# Reshaping an antibody interface with a heavy metal-associated domain

The antibody Fv in this study covered a patch of helices and adjoining loops on a heavy metal-associated domain-containing protein from Latilactobacillus. Alanines gave the middle of the patch a low, nonpolar surface, bordered by charged and polar side chains.

Target sequence: MTQIVKITGMKCDGCTQNVQERFSKIAGVQSVEVSLEQKQATLQTATEIEHATLAAALEGTHYTVD

Starting Fv: VH: QVQLVQSGAEVKKPGESLKISCKGSGYTGTLNFIGWVRQKPGKGLEWVGIISSDNKYTRYSPSFQGLVTFSADKSSSTAYLQWSSLQASDTAIYYCARLRVSSSGSKFDVWGQGTTVTVSS VL: QSVLTQPPSASGTPGQRVTISCSGGSSNIGDNYVNWYQQLPATAPKLLIYNDDKRPSGVSDRFSGSKSGTSASLAISGLQSVDEADYFCAAVDFVESTWLFGGGTKLTVL

Computed backbone of the complex, before any changes:
Amino acid sequence: MTQIVKITGMKCDGCTQNVQERFSKIAGVQSVEVSLEQKQATLQTATEIEHATLAAALEGTHYTVD
Amino acid sequence: QVQLVQSGAEVKKPGESLKISCKGSGYTGTLNFIGWVRQKPGKGLEWVGIISSDNKYTRYSPSFQGLVTFSADKSSSTAYLQWSSLQASDTAIYYCARLRVSSSGSKFDVWGQGTTVTVSS
Amino acid sequence: QSVLTQPPSASGTPGQRVTISCSGGSSNIGDNYVNWYQQLPATAPKLLIYNDDKRPSGVSDRFSGSKSGTSASLAISGLQSVDEADYFCAAVDFVESTWLFGGGTKLTVL
């Protein structure tokens, strides 16, 4: 399934790569595409990922899941 | 209030396996994030990694990747840290700590009492 | 492995103000929040400061944090003997994708 995740605080391509790497480590996530312009990540997942898990994958960063 | 209670002290020999636990209370059934932190005798704190209580998110410090395994059982609110083959250099206190993540940052706000692991021949 | 740099020790007399520094780089302190932990002798660490300068409920206002560039500072005013402890700064490093701790500062109250 496709899951769209809105993200605040990404300012550069390095930020999008960091988010992509972190979200790719979540169990059930098959692929991740991050758009700086749309301020979102597009996930291909086996099941919907909980907001709390998405937020925790950004632990310690200044990026936040809306 | 939330508390983390860790399993008791362990004395082991090199090459033995070990699994230690960190049981949470005050939040049964809630998704939580548990960090593991090592402190060698007389030394500072080192991040070992983090696990979600549903096992769906894990990150290991590069220094510990492949050396330890995390697991969690959401129904018992317990997280685990495991070695398949202990070394003398694993002698340390191991803390678990709850990670709180918010829009304004992350913090380890609740800590267990620590589990002392001694590995010697 | 990367470590945030703290002085190994600090000291003061009761009533004085003491500061403890924490030095890092642009990929950690320069871009991410700094937390501080207090570790009293033979006890677990306790959260003292989060998000550079915020105190959790129950932490005395004698403790304050600040950050400038790639350096952070913990200040303890009105120093008391009960403040004798180890103090650690912490921040995430986005290049290594790790939580970094400082090496710790042992504070002695004379």

The prefixes H: and L: mark the antibody's heavy and light chains, and unprefixed residues belong to the target. Numbering is sequential along each chain. All structures and outcomes came from prediction, and binding was never measured. Each trial was compared with the template, the best design up to that point.

## Trial 1: H:K56L and L:F94Y

H:Lys56 lay against Ala27, their backbones hydrogen-bonded, while L:Phe94 grazed Asn18. Replacing them with leucine and tyrosine left computed binding about the same, so the template stood.

Leucine kept both Ala27 contacts, since a backbone bond needs no particular side chain. Tyrosine settled against Gly14 and Asn18, but hydrogen bonds from H:Tyr57 to Glu59 and L:Asp31 to His62 disappeared, perhaps offsetting that gain.

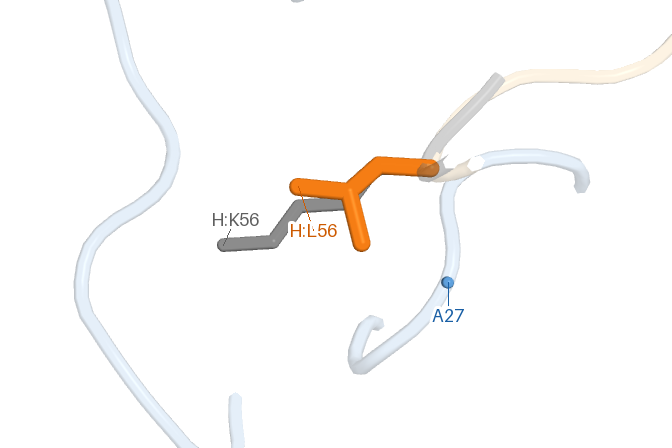
H:K56L beside Ala27, with the old side chain gray, the new one orange and the target blue. The close-ups each come from a single predicted structure, whose polar contacts are dashed; some don't hold up in repeat predictions, and the text doesn't count them.

## Trial 2: H:K56L and H:V101I

The leucine beside Ala27 was next paired with isoleucine in place of H:Val101, which rested on Ala55, Ala56 and Glu59. The pair was predicted to be harmless but no better, and was set aside.

Isoleucine reached only valine's existing partners. Leucine kept just the backbone bond, and H:Tyr57 lost its bond to Glu59.

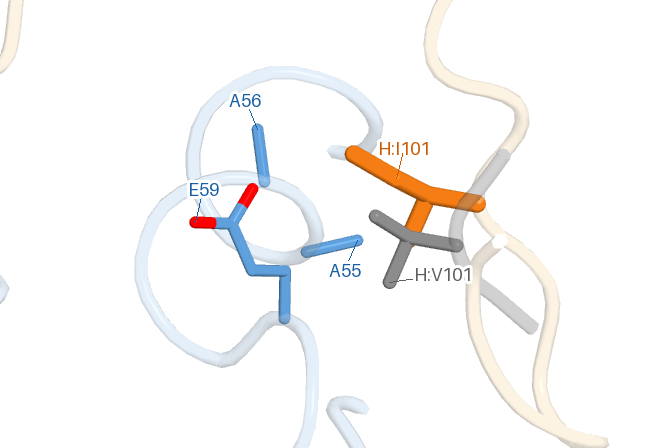
H:V101I with Ala55, Ala56 and Glu59.

## Trial 3: H:V101F and L:V92N

Phenylalanine replaced H:Val101 over the alanines, and asparagine replaced L:Val92, which touched Gly60. The calculation was indifferent, and neither was kept.

The ring covered Ala55 and Ala56 but left Glu59, which also lost contacts with H:Tyr57 and H:Ser106. Asparagine stayed on Gly60 and hydrogen-bonded to Arg22, possibly compensating.

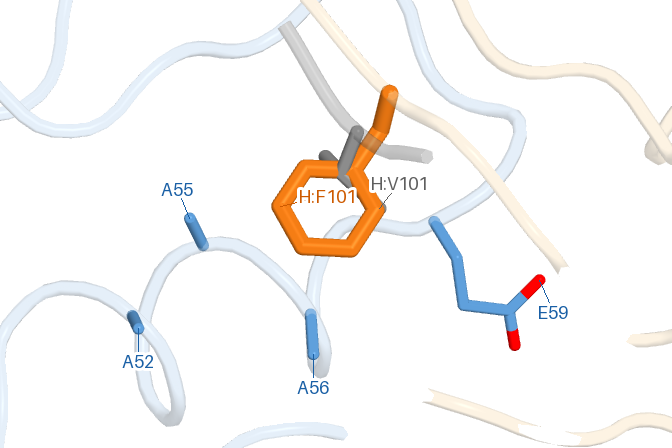
H:V101F with Ala52, Ala55, Ala56 and Glu59.

## Trial 4: L:F94Y

This replacement added a hydroxyl to L:Phe94, the ring that brushed Asn18. Computed binding held level, and the template remained.

Tyrosine sat more fully against Asn18, while L:Asp31 lost a hydrogen bond to His62, in what appeared to be an even exchange.

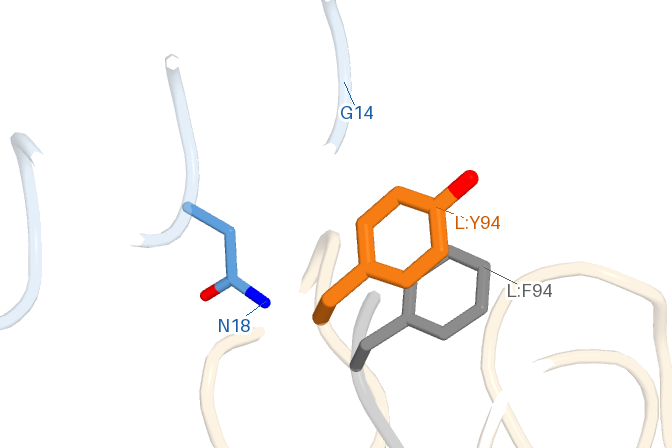
L:F94Y near Gly14 and Asn18.

## Trial 5: H:Y57F and H:V101F

H:Tyr57 covered Ile26, Ala56 and Ala57 and hydrogen-bonded to Glu59. Both it and H:Val101, its neighbor on Ala56, became phenylalanine. The pair was neither favored nor disfavored by the calculation and was dropped.

The antibody shifted, placing H:Phe57 on Thr53, Ala56 and Ala57, and H:Phe101 on Ala56 and Glu59. H:Lys56 gained a hydrogen bond to Thr47, but H:Ser106 and L:Trp99 let go of Gly60, so the movement seemed mainly to trade contacts.

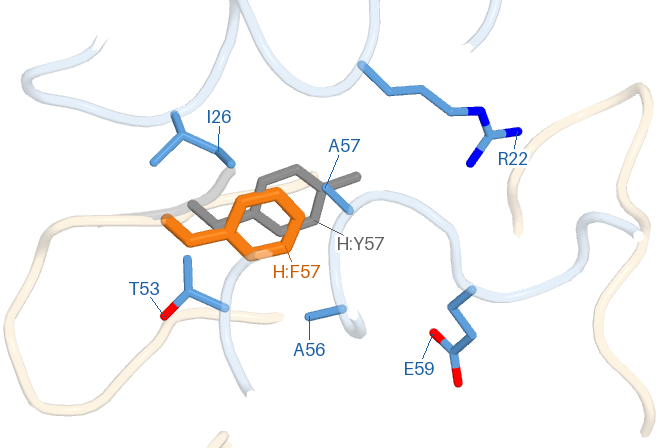
H:Y57F among Ile26, Thr53, Ala56, Ala57 and Glu59.

## Trial 6: H:R59Y and H:S103Y

H:Arg59 formed a salt bridge with Glu59 but lay near the similarly charged Arg22, and H:Ser103 skimmed Thr64. Tyrosines at both positions made little difference to predicted binding and were not retained.

H:Tyr59 hydrogen-bonded to Glu21 and leaned on Lys25, whereas H:Tyr103 hardly engaged the target. The new contacts and reduced repulsion may have balanced the lost salt bridge.

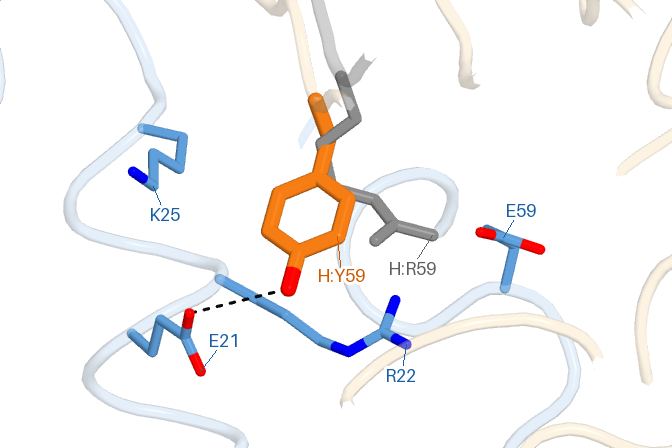
H:R59Y with Glu21, Arg22, Lys25 and Glu59.

## Trial 7: H:K56T and H:L99G

H:Lys56, on Ala27, was shortened to threonine, and H:Leu99, on Glu59, to glycine. Computed binding scarcely moved, leaving the template in place.

Threonine preserved the backbone bond, but glycine made no lasting contact. H:Phe33 and H:Ile50 now met Glu59, perhaps standing in for the missing leucine.

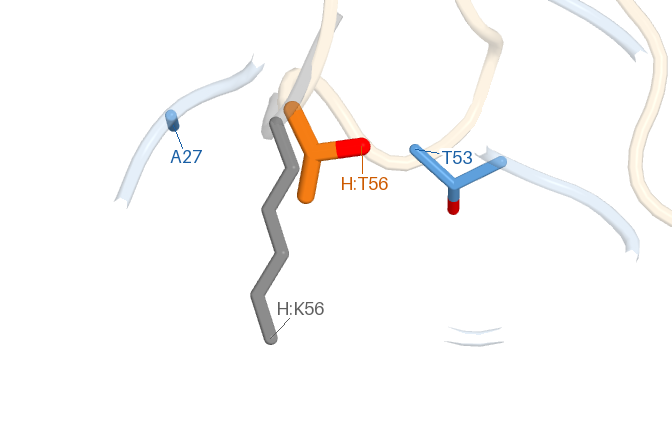
H:K56T near Ala27 and Thr53.

## Trial 8: H:Y57V and L:D31S

Valine replaced H:Tyr57, which spanned Ile26, Ala56, Ala57 and Glu59, and serine replaced L:Asp31, a hydrogen-bonding partner of His62. Together they were predicted to weaken binding and were rejected.

The complex could not be modelled reliably, so no new contacts could explain the result. Shortening side chains at separate attachment points plausibly loosened the interface, but neither replacement could be blamed alone.

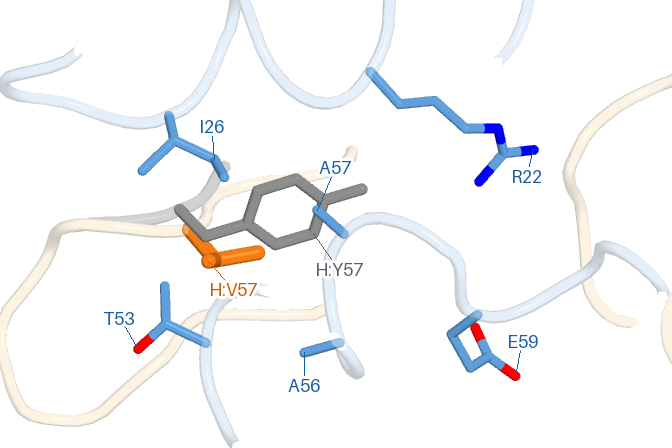
H:Y57V with Ile26, Ala56, Ala57 and Glu59.

## Trial 9: H:F33V and H:Y57F

H:Phe33, which rested on Ala56, became valine, while H:Tyr57 gave up the hydroxyl available to Glu59. Computed binding went up sharply, and this design became the template.

The antibody repositioned, with H:Val33 on Ala56 and H:Phe57 on Ala56 and Ala57. H:Ser52 and H:Asp54 closed against Thr53, the aspartate adding a hydrogen bond. Meanwhile H:Val101 left Ala56, and H:Ser106 and L:Trp99 released Gly60.

Less bulk at H:33 may have let the heavy chain seat better on the shallow helix surface. H:Y57F had brought no gain alongside H:V101F, but H:F33V was never tested alone, so the credit belonged to the pair.

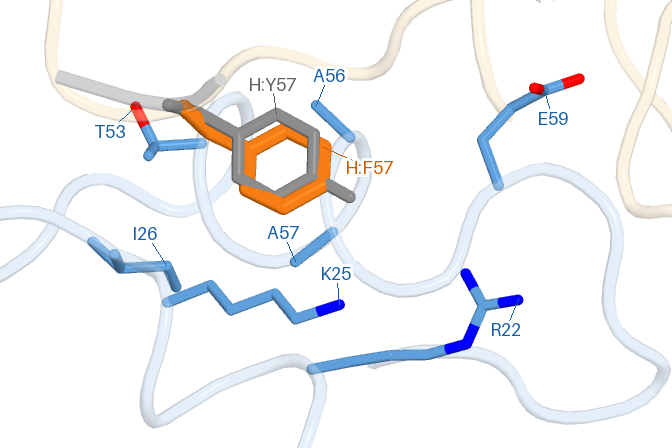
H:Y57F with Ile26, Thr53, Ala56, Ala57 and Glu59.

## Trial 10: H:V101I

In the new template, H:Val101 touched only Ala55 and Glu59. Its replacement by isoleucine was predicted to strengthen binding and was carried forward.

Longer by one carbon, isoleucine kept both contacts and recovered Ala56. It probably filled a space opened by the repositioning. That would also explain the lack of benefit in trial 2, when valine already reached Ala56, although H:K56L complicated that comparison.

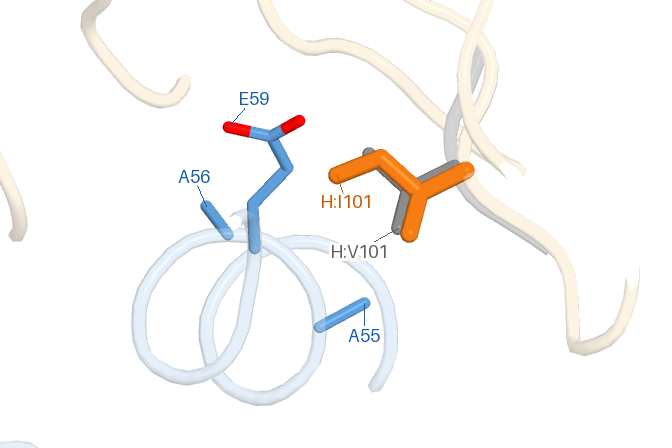
H:V101I beside Ala55, Ala56 and Glu59.

## Trial 11: H:K56L and L:F94Y

By now H:Lys56 hydrogen-bonded to Thr47 as well as holding Ala27, and L:Phe94 lay across Gly60, Thr61 and His62. When the leucine and tyrosine replacements were repeated here, computed binding went down, and both were discarded.

Leucine retained Ala27, but its hydrocarbon side chain could not bond to Thr47. Tyrosine lost Gly60. A previously tolerated pair apparently had more to lose in this orientation.

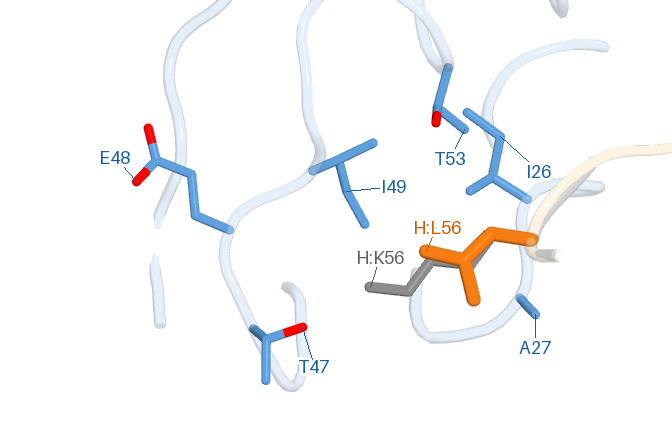
H:K56L with Ile26, Ala27, Thr47 and Thr53.

## Trial 12: L:F94Y

L:Phe94, on the loop from Gly60 to His62, was changed to tyrosine by itself. The replacement was predicted to be harmless, though it earned no place in the template.

Tyrosine preserved the ring's loop contacts. This pointed to H:K56L, and its lost Thr47 bond, as the likelier source of the preceding decline.

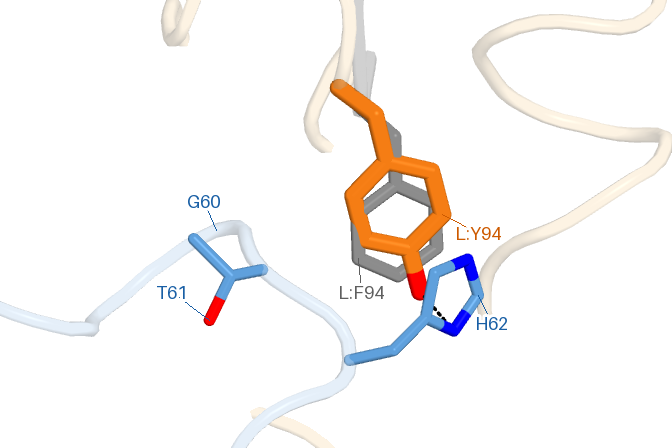
L:F94Y beside Gly60, Thr61 and His62.

## Trial 13: H:F57W

H:Phe57, seated on Ala56 and Ala57, was enlarged to tryptophan. The calculation disfavored the change, and phenylalanine stayed.

Tryptophan kept both alanines, reached Arg22, Lys25 and Ile26, and hydrogen-bonded to the Ala56 backbone. These added contacts did not explain the decline. The larger ring may have crowded the site or screened charged groups from water.

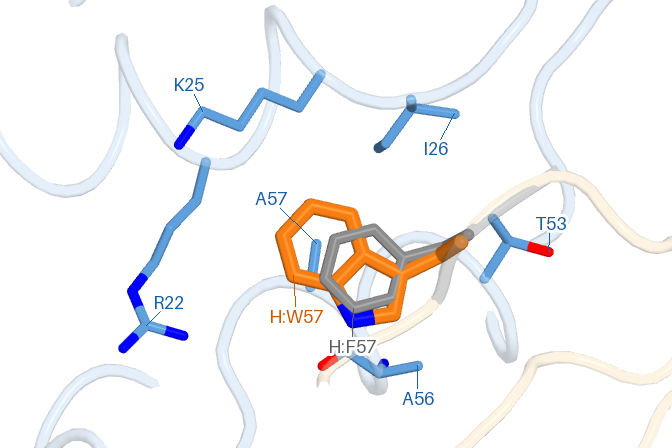
H:F57W among Arg22, Lys25, Ile26, Ala56 and Ala57.

## Trial 14: H:L31D and L:F94Y

Aspartate replaced H:Leu31, which had no persistent target contact, and tyrosine again replaced L:Phe94 on the His62 loop. Predicted binding was essentially unchanged, and neither was adopted.

H:Asp31 and H:Val33 both met Ala52, while tyrosine only grazed Gly60 and His62. Packing gained at one edge may have matched packing lost at the other.

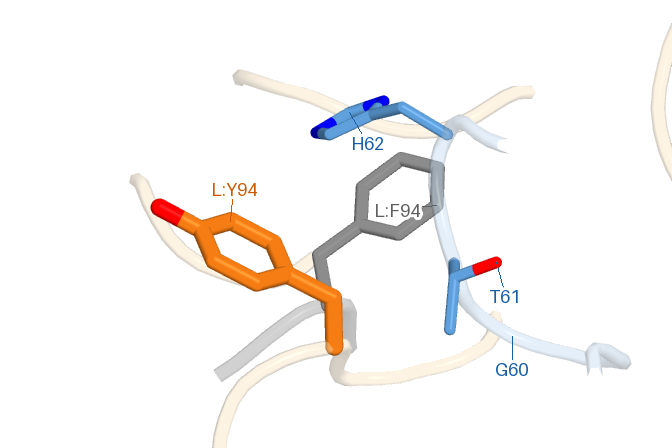
L:F94Y with Gly60, Thr61 and His62.

## Trial 15: H:S52A and L:F94Y

H:Ser52, against Thr53, became alanine, and L:Phe94, across Gly60 to His62, became tyrosine. The calculation showed no clear preference, so the template held.

Alanine still touched Thr53, suggesting that small size mattered more there than the serine hydroxyl. Tyrosine kept only His62, at little apparent cost.

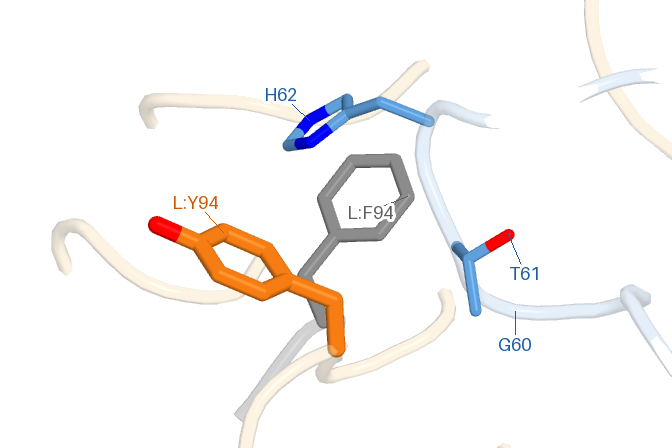
L:F94Y near Gly60, Thr61 and His62.

## Trial 16: H:L31D and H:S52A

Aspartate at the disengaged H:Leu31 was combined with alanine at H:Ser52, beside Thr53. Computed binding stayed about level, and the pair was left out.

Alanine maintained its contact. Aspartate lay against Glu50 and Ala52 and hydrogen-bonded to the Ala52 backbone, but repulsion from Glu50 may have cancelled the benefit.

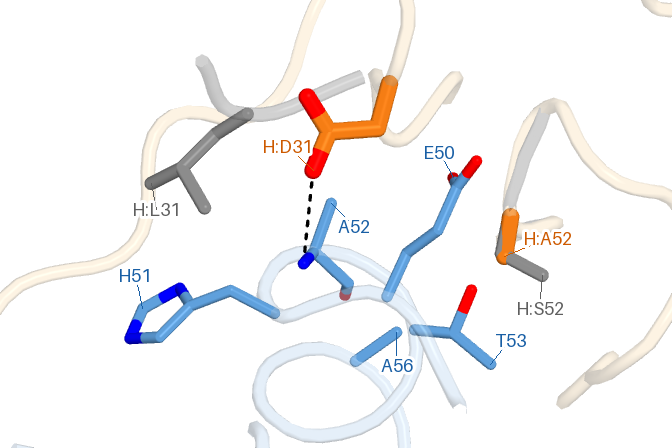
H:L31D and H:S52A near Glu50, Ala52 and Thr53, with the old binder laid onto the new pose.

## Trial 17: H:L31D

H:Leu31, still without a steady partner, was replaced by aspartate alone. This was predicted to be neutral, and leucine remained.

Aspartate again met Ala52 and the like-charged Glu50, and H:Val33 reached Ala52. Across the aspartate variants, extra contact at this edge seemed to be worth little.

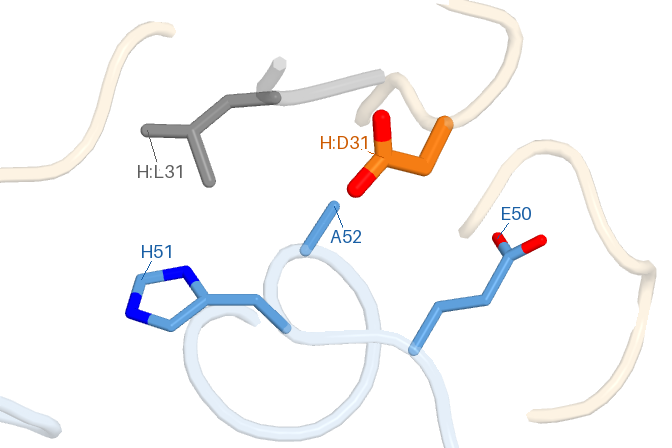
H:L31D near Glu50, His51 and Ala52, with the old binder superimposed on the new pose.

## Trial 18: H:N32Y

H:Asn32, in faint contact with Ala52, became tyrosine. Computed binding went neither clearly up nor down, and the replacement was not kept.

Tyrosine found no stable partner. Glu50 lost both a salt bridge with the framework residue H:Lys74 and its unfavorable closeness to H:Asp54, changes that may have balanced.

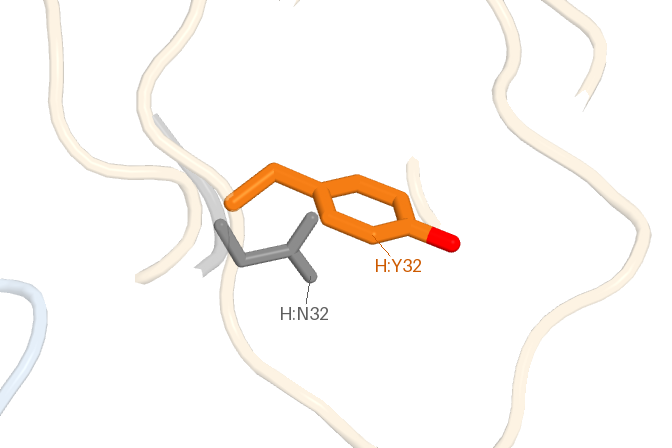
H:N32Y, with no target residue close enough to be drawn.

## The resulting design

The best design carried H:F33V, H:Y57F and H:V101I. Its interface was modelled with confidence, and its predicted binding was far better than that of the starting Fv.

Final Fv: VH: QVQLVQSGAEVKKPGESLKISCKGSGYTGTLNVIGWVRQKPGKGLEWVGIISSDNKFTRYSPSFQGLVTFSADKSSSTAYLQWSSLQASDTAIYYCARLRISSSGSKFDVWGQGTTVTVSS VL: QSVLTQPPSASGTPGQRVTISCSGGSSNIGDNYVNWYQQLPATAPKLLIYNDDKRPSGVSDRFSGSKSGTSASLAISGLQSVDEADYFCAAVDFVESTWLFGGGTKLTVL

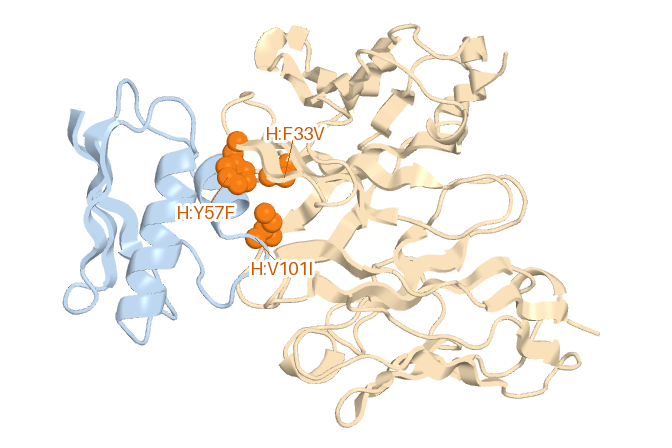
The final complex, with the target pale blue, the binder pale orange and the altered side chains as orange spheres.

## What this target wants from a binder

The predictions favored closely fitted nonpolar side chains over Ala55, Ala56 and Ala57: a small valine at H:33 paired with phenylalanine at H:57, and isoleucine at H:101.

Polar contacts surrounded this center in the favored model. H:Lys56 bonded to Thr47 and the Ala27 backbone, H:Asp54 to Thr53, and H:Arg59, H:Ser106 and L:Trp99 to Glu59. The light chain held the Gly60 to His62 loop through L:Asp31, L:Val92 and an aromatic ring at L:94, where phenylalanine and tyrosine served similarly. Serine or alanine suited H:52.

The calculations argued against tryptophan at H:57, against shortening H:57 and L:31 together, and probably against leucine at H:56 once lysine could reach Thr47. Added contacts at the rim brought no clear predicted gain, whereas adjusting side-chain size over the alanines did.